# Reading the interface between a nanobody and an Amycolatopsis DUF3024 protein

The starting design is a 114-residue nanobody (VHH) modelled against a DUF3024 domain-containing protein from Amycolatopsis.

Target sequence: MAIPELALRQIERWCAQRVPEHLRDRLRVECRVRDGVVTIVELRTDDDSEQGIAQLRFDEFGIWSMLRSDGRGGWLADPDAPVASTPPPLLSEI

Starting nanobody: QVQLVESGGGLVQVGGSLRLSCVVSGSIGSLNIIGWYRQAPGKRREMVADILSERSIFYAGSVKGRFTISRDNAKKTSYLQMNNVKPEDTGVYYCRLDDDDDYWGQGTQVTVSS

Co-folded model of the target and the binder:
């Protein structure tokens, strides 16, 4: 199911607001969109490294859920994370 | 509503060490940058260190190798370990939480004496 445009803009705005202006040439938080999955990444521009932070997944019923990075390139379910019809409740838990 | 309280400032001799703490209270569930800034009399407030995660830590050139920033999310606390201090490190040290709004503590004085 395709991600709603409003939801994607909410995620993108949240990502853009994570890093203050003075660090934006050295660090960014960005989202990568693929097939109903939004992967939020930490991008270190001074050494070109990228690390996953969380994945937000939009299912066939219009429900968002979240996985957290395990710090090693993998993803873990978080049974305490909310499910919601919009991104902000999940974004507030990252 | 977020509040930040710095502690650990004081008088320290050149070459000595001092550890500052910043306790954050209130609701913080979003990914945020915690920073330490300092201001000497008559100068602008300047960045000292920023931390997003243990893998994303940034220092001003003047303190790199001497200061270490860390955070303990369970305690909602950031630490600034100041080693081999110099007279130019004298100033009021503030912690900052960069959320939707900028939050600042009231500051803790560090004075480096020879």
């Amino acid at each position: 199911m395709a991600i709603p445009e409003l939801a994607l803009r909410q995620i993108e705005r949240w990502c853009a607001q994570r890093v203050p202006e003075h660090l934006r040439d050295r660090l960014r938080v960005e989202c990568r969109v693929r097939d109903g999955v939004v992967t939020i990444v930490e991008l270190r521009t001074d050494d070109d490294s990228e690390q996953g932070i969380a994945q937000l997944r939009f299912d066939e019923f219009g429900i968002w859920s979240m996985l957290r990075s395990d710090g090693r390139g993998g993803w873990l379910a978080d049974p305490d994370a909310p499910v919601a019809s919009t991104p902000p409740p999940l974004l507030s838990e990252i | 509503q977020v509040q930040l309280v710095e502690s650990g400032g004081g008088l320290v001799q050149v070459g000595g060490s001092l550890r500052l703490s910043c306790v954050v209270s209130g609701s913080i569930g979003s990914l945020n940058i915690i920073g330490w800034y300092r201001q000497a009399p008559g100068k602008r407030r300047e960045m000292v260190a920023d931390i997003l995660s243990e893998r994303s830590i940034f220092y001003a050139g003047s303190v790199k190798g001497r200061f270490t920033i860390s955070r303990d999310n369970a305690k909602k606390t950031s630490y600034l370990q100041m080693n081999n201090v110099k007279p130019e490190d004298t100033g009021v040290y503030y912690c900052r939480l960069d959320d939707d709004d900028d939050y600042w503590g009231q500051g803790t004085q560090v004075t480096v004496s020879s």

Residues are numbered sequentially along each chain, without an antibody numbering scheme. All structures and binding effects here are computed, not measured in experiments.

In CDR1, the nanobody's Leu31 nestles among the target's Trp14, Arg18, Ile53 and Ile94, while its Ile33 rests on Pro20 and Leu23. CDR2 covers the target's Leu23 and Leu27 and hydrogen-bonds to His22, Glu42, Arg44 and Gln51. In CDR3, Asp99 and Asp100 both form salt bridges with the target's Arg18.

Mutations are always in the nanobody. Each mutant is built from and compared with the incumbent, the best design so far.

## S30G/D99A

What happens with glycine at 30 in CDR1 and alanine at 99 in CDR3?

Prediction: The mutant binds far more tightly and becomes the incumbent. Ser30 only grazed the target's Ile94, whereas Gly30 makes a backbone-to-backbone hydrogen bond with its Ser92, perhaps because glycine allows a closer approach. Ala99 gives up a salt bridge to the target's Arg18, and the nanobody's Leu31 trades the target's Ile53 for Val29. This pair alone cannot show which mutation matters.

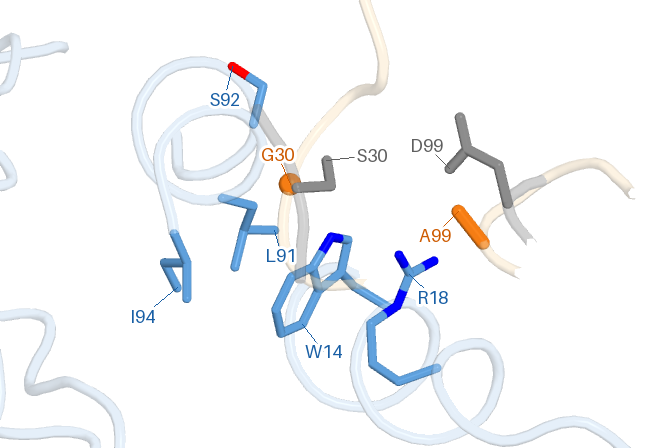
S30G/D99A near the target's Trp14, Arg18, Ser92 and Ile94, with old side chains gray, new ones orange and target residues blue. Only one of the repeated predictions is pictured each time, with dashes for its possible hydrogen bonds; a bond that most other predictions lack is treated as absent in the text.

## G30Y

How does tyrosine fare at position 30?

Prediction: Affinity is much lower. Gly30 bonded to the backbone of the target's Ser92, but the mutant has no reliable pose. A large ring may not fit where the two backbones meet.

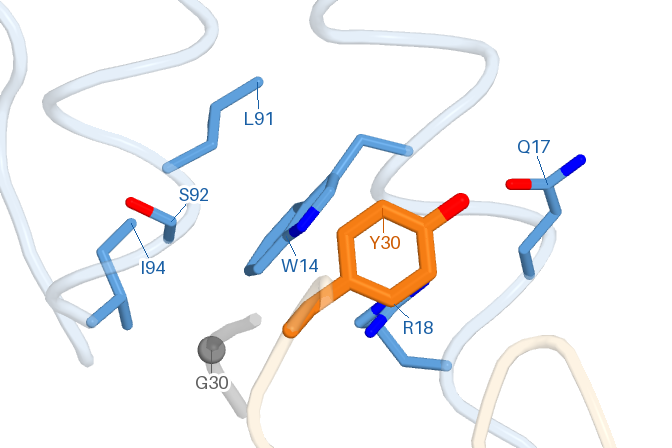
G30Y laid onto the earlier pose, near the target's Trp14, Leu91, Ser92 and Ile94.

## D100N

What follows when Asp100 in CDR3 becomes a neutral amide?

Prediction: The mutant scores about level with the incumbent, which stays. The salt bridge to the target's Arg18 gives way to glancing contact. New hydrogen bonds from the nanobody's Gly29 to Trp14 and its Asn32 to Arg18 may compensate.

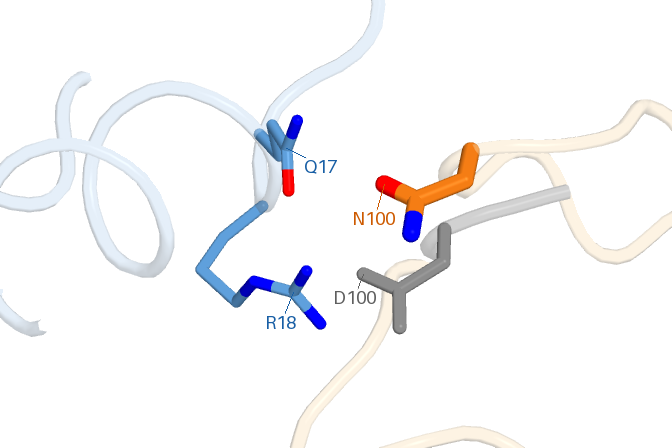
D100N beside the target's Gln17 and Arg18.

## S53R/A99Q

What do arginine at 53 in CDR2 and glutamine at 99 do?

Prediction: This pair is far inferior by the score. The nanobody's Ser53 hydrogen-bonded to the target's Glu42, and Ala99 brushed Gln17 and Arg18. Arginine could in principle pair with Glu42, but no dependable pose emerges, and neither mutation can be singled out.

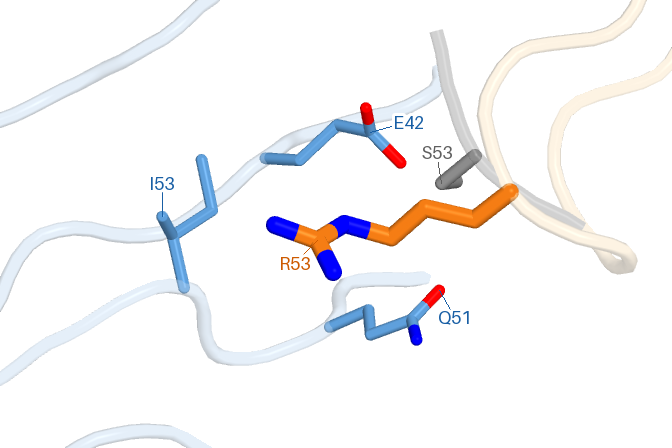
S53R near the target's Glu42, Gln51 and Ile53.

## S56T

How does an added methyl group at 56 in CDR2 affect the design?

Prediction: Affinity is essentially unchanged, and Ser56 stays. Threonine keeps serine's hydrogen bond to the target's Glu42 and contact with Leu27, adding packing against Glu42 and Arg44. The nanobody's Leu52 loses Leu27 and Glu42, and its Leu31 loses Val29, so gains and losses may cancel.

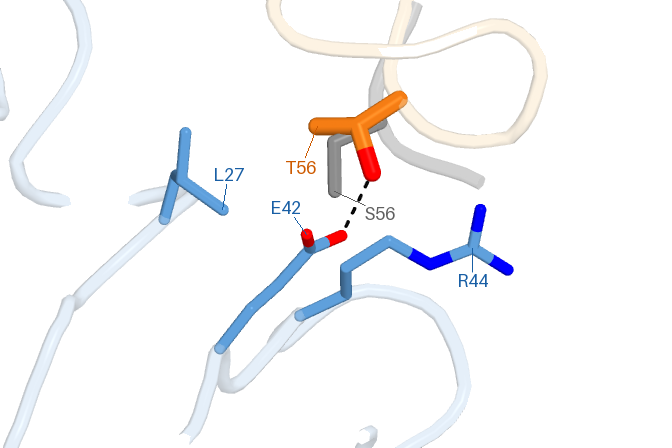
S56T among the target's Leu27, Glu42 and Arg44.

## G29Y/D50N

What comes of tyrosine at 29 in CDR1 with asparagine at 50 in CDR2?

Prediction: The mutant binds more weakly. Tyr29 packs against the target's Ser92, which glycine only skimmed. Asn50 still touches the target's Leu23 but lacks aspartate's hydrogen bond to His22. That loss is a plausible cause, though the two mutations are not separated.

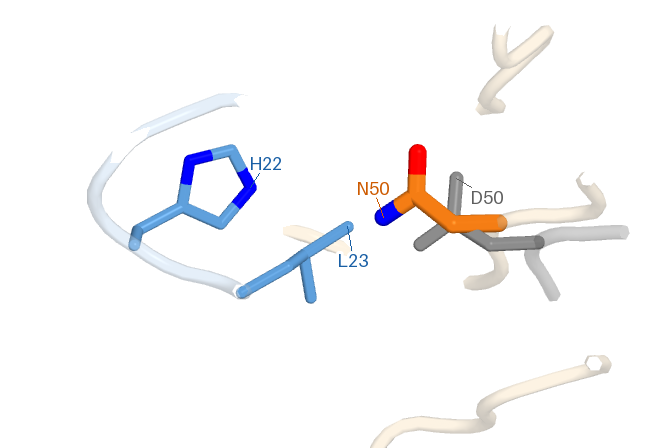
D50N beside the target's His22 and Leu23.

## S53G/F58L

What results from glycine at 53 and leucine at 58 in CDR2?

Prediction: The pair scores far below the incumbent, with no trustworthy pose. Glycine lacks the hydroxyl that Ser53 offered the target's Glu42. Leucine is smaller than Phe58, which spanned the target's Leu23, Arg26, Leu27 and Arg44. Either loss could be responsible.

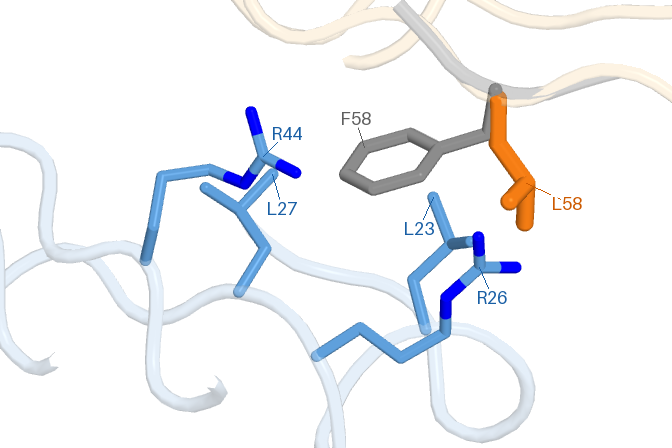
F58L laid onto the earlier pose, near the target's Leu23, Arg26, Leu27 and Arg44.

## D98H

How does histidine compare with aspartate at 98 in CDR3?

Prediction: Affinity is higher, and His98 is carried forward. Asp98 simply lay against the target's Pro20. Histidine packs on both Val19 and Pro20 and hydrogen-bonds to the backbone of Gln17, although the nanobody's Ile33 loses Leu23. A ring probably suits this nonpolar loop better than a carboxylate.

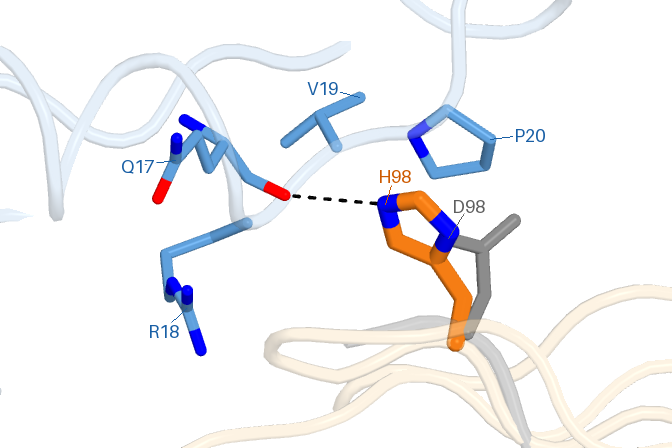
D98H beside the target's Gln17, Arg18, Val19 and Pro20.

## R55H

What is the effect of histidine at 55 in CDR2?

Prediction: The mutant is superior by the score and takes over as incumbent. Both residues make a backbone hydrogen bond to the target's Arg44 and pack against its Gln51, so the contacts do not explain the gain. Less positive charge near Arg44 is one possibility.

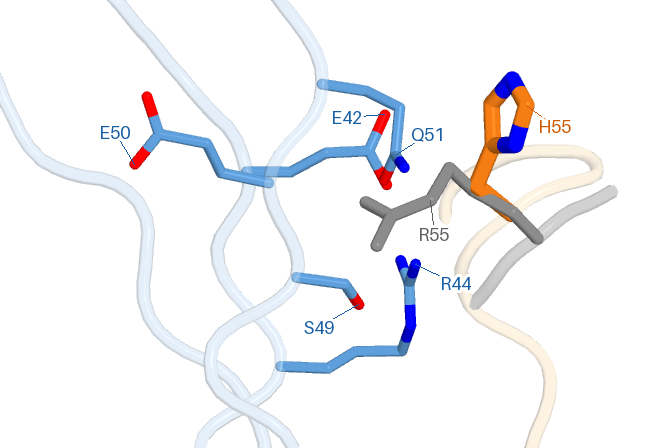
R55H near the target's Glu42, Arg44 and Gln51.

## D100Y

What does tyrosine do at position 100?

Prediction: Binding is weaker. Tyr100 leans on the target's Gln17 and gives up the salt bridge to Arg18, while the nanobody's Ile33 picks up Val19. Asparagine lost that bridge without penalty, so the ring's bulk or a lack of compensating bonds may be the problem.

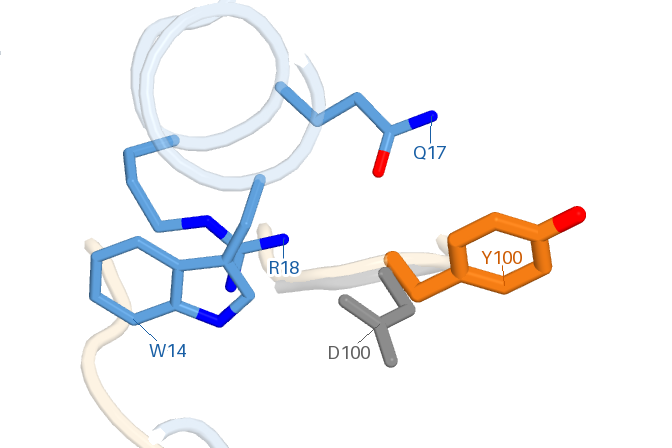
D100Y near the target's Trp14, Gln17 and Arg18.

## S56N

How does asparagine fare at position 56?

Prediction: The mutant falls far below the incumbent in score. Ser56 by now hydrogen-bonds to the target's Glu42 and Arg44 while touching Leu27. Asn56 keeps the Glu42 bond but merely packs on Arg44 and leaves Leu27. An amide seems to fit this spot less well than a small hydroxyl.

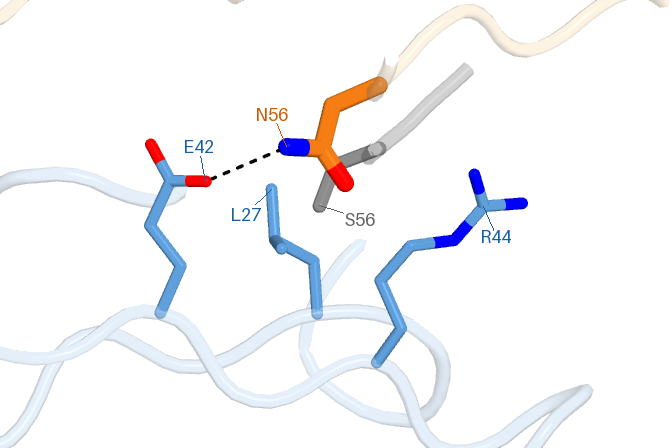
S56N among the target's Leu27, Glu42 and Arg44.

## I33Y/S56E

What happens with tyrosine at 33 in CDR1 and glutamate at 56?

Prediction: Affinity drops sharply. Tyr33 keeps isoleucine's contact with the target's Pro20 and reaches Leu27 and Glu42. Glu56 forms a salt bridge with the target's Arg44 but sits close to the like-charged Glu42, and the nanobody's Leu52 loses its packing. Repulsion and crowding are both plausible, and each mutation's share is unknown.

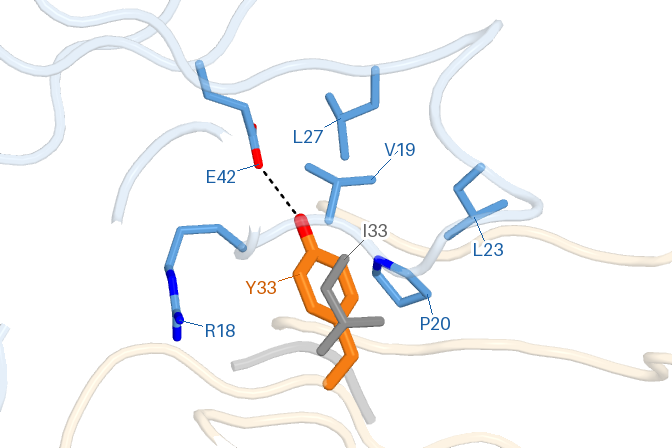
I33Y near the target's Pro20, Leu23, Leu27 and Glu42.

## G30S

What does returning position 30 to serine do?

Prediction: The mutant binds much more weakly. Ser30 hydrogen-bonds to the backbone of the target's Ile94 in place of glycine's bond to Ser92, and the nanobody's Leu31 loses its backbone bond to Arg18. This single reversal suggests that Gly30 supplied much of the S30G/D99A gain.

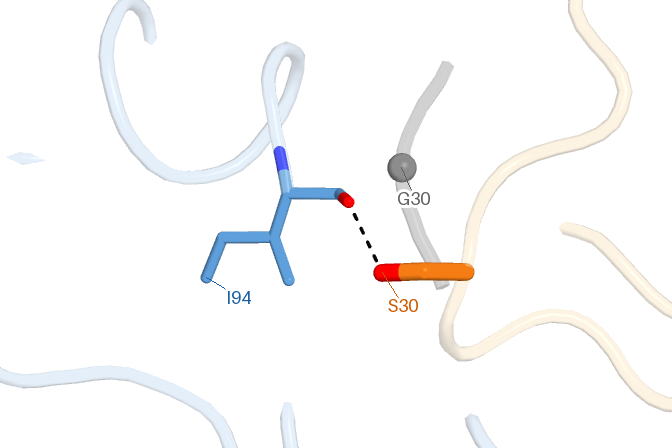
G30S beside the target's Ile94, with the old binder laid onto the new pose.

## H55R/A99D

How does the design respond to restoring Arg55 and Asp99?

Prediction: It is inferior by the score. Arg55 makes the same contacts as histidine, and Asp99 regains its salt bridge with the target's Arg18. The earlier R55H result could account for the decline, so Asp99's own effect is unclear, but its bridge does not rescue the pair.

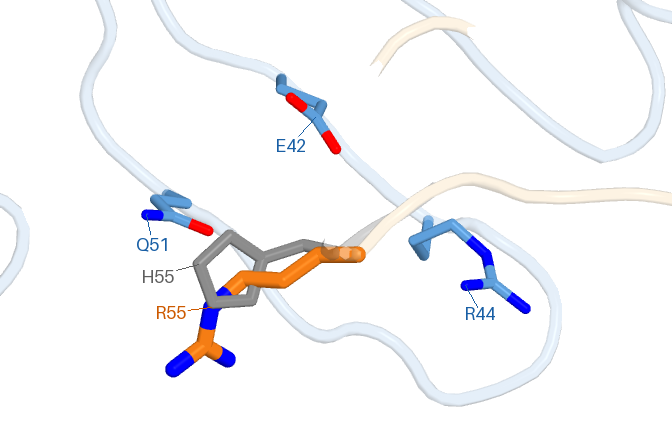
H55R near the target's Glu42, Arg44 and Gln51.

## H98N

How does asparagine compare with histidine at 98?

Prediction: Affinity is lower. Asn98 keeps the contact with the target's Pro20 and hydrogen-bonds to the backbone of Arg18 as well as Gln17, but it misses Val19. Aspartate missed Val19 too, suggesting that the ring's packing counts for more than an extra hydrogen bond.

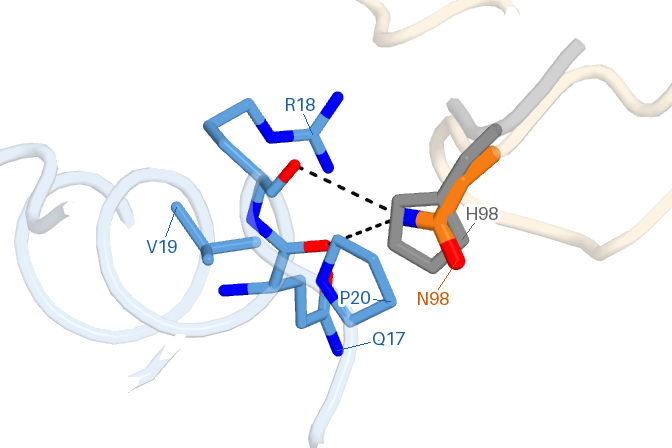
H98N beside the target's Gln17, Arg18, Val19 and Pro20.

## L52G

What follows from glycine at 52 in CDR2?

Prediction: The mutant scores below the incumbent. Leu52 packed against the target's Leu27 and Glu42, while glycine makes no lasting contact. It probably leaves nonpolar surface uncovered and may loosen the loop.

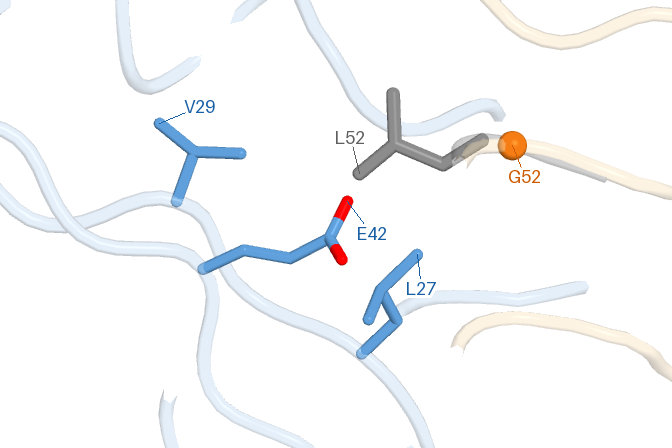
L52G near the target's Leu27, Val29 and Glu42.

## S56Q

What does glutamine do at position 56?

Prediction: Binding is far weaker. Gln56 keeps serine's hydrogen bonds to the target's Glu42 and Arg44 but loses Leu27. The nanobody's Leu52 and Leu31 also shed contacts, though they did so harmlessly with threonine. What sets Asn, Glu and Gln apart from Ser and Thr here is a longer side chain that no longer touches Leu27.

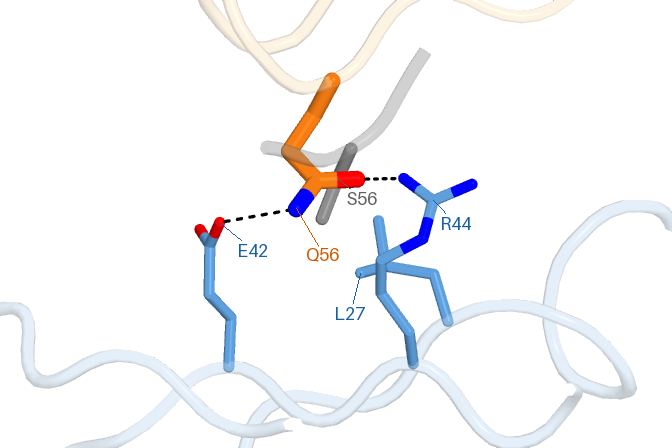
S56Q among the target's Leu27, Glu42 and Arg44.

## The best design

The final incumbent carries S30G/R55H/D98H/D99A. It is predicted to bind far more tightly than the starting design, with a confidently modelled interface.

Final nanobody: QVQLVESGGGLVQVGGSLRLSCVVSGSIGGLNIIGWYRQAPGKRREMVADILSEHSIFYAGSVKGRFTISRDNAKKTSYLQMNNVKPEDTGVYYCRLHADDDYWGQGTQVTVSS

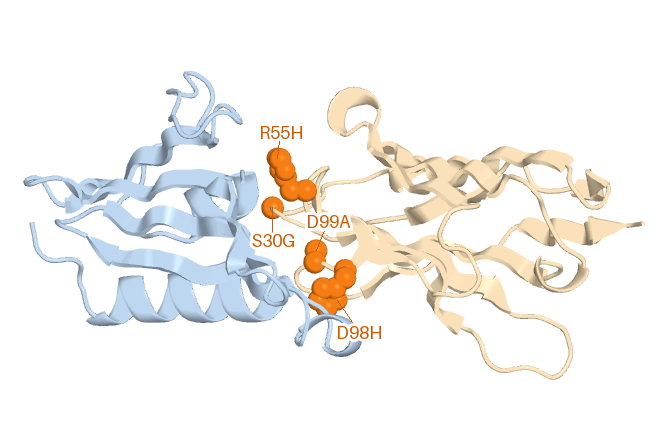
The final complex, with the target pale blue, the binder pale orange and side chains that differ from the start as orange spheres.

## What this target wants from a binder

In CDR1, the predictions favor glycine at 30, bonded to the backbone of the target's Ser92. Beside it, the nanobody's Leu31, never mutated, fills the nonpolar patch formed by the target's Trp14, Val29 and Ile53.

In CDR2, they favor a small hydroxyl residue at 56 against the target's Leu27, Glu42 and Arg44, leucine's bulk at 52, and histidine over arginine at 55. The nanobody's Asp50, Ser53 and Phe58 also carry contacts and look worth keeping, as does Ile33 in CDR1, though all were changed only in pairs.

In CDR3, they favor histidine at 98, covering the target's Val19 and Pro20. Salt bridges to the target's Arg18 appear optional, since Ala99 and Asn100 are both tolerated.

The models argue against serine or tyrosine at 30, longer side chains at 56 and tyrosine at 100. On this surface, close fit appears to matter more than an added hydrogen bond or charge pair.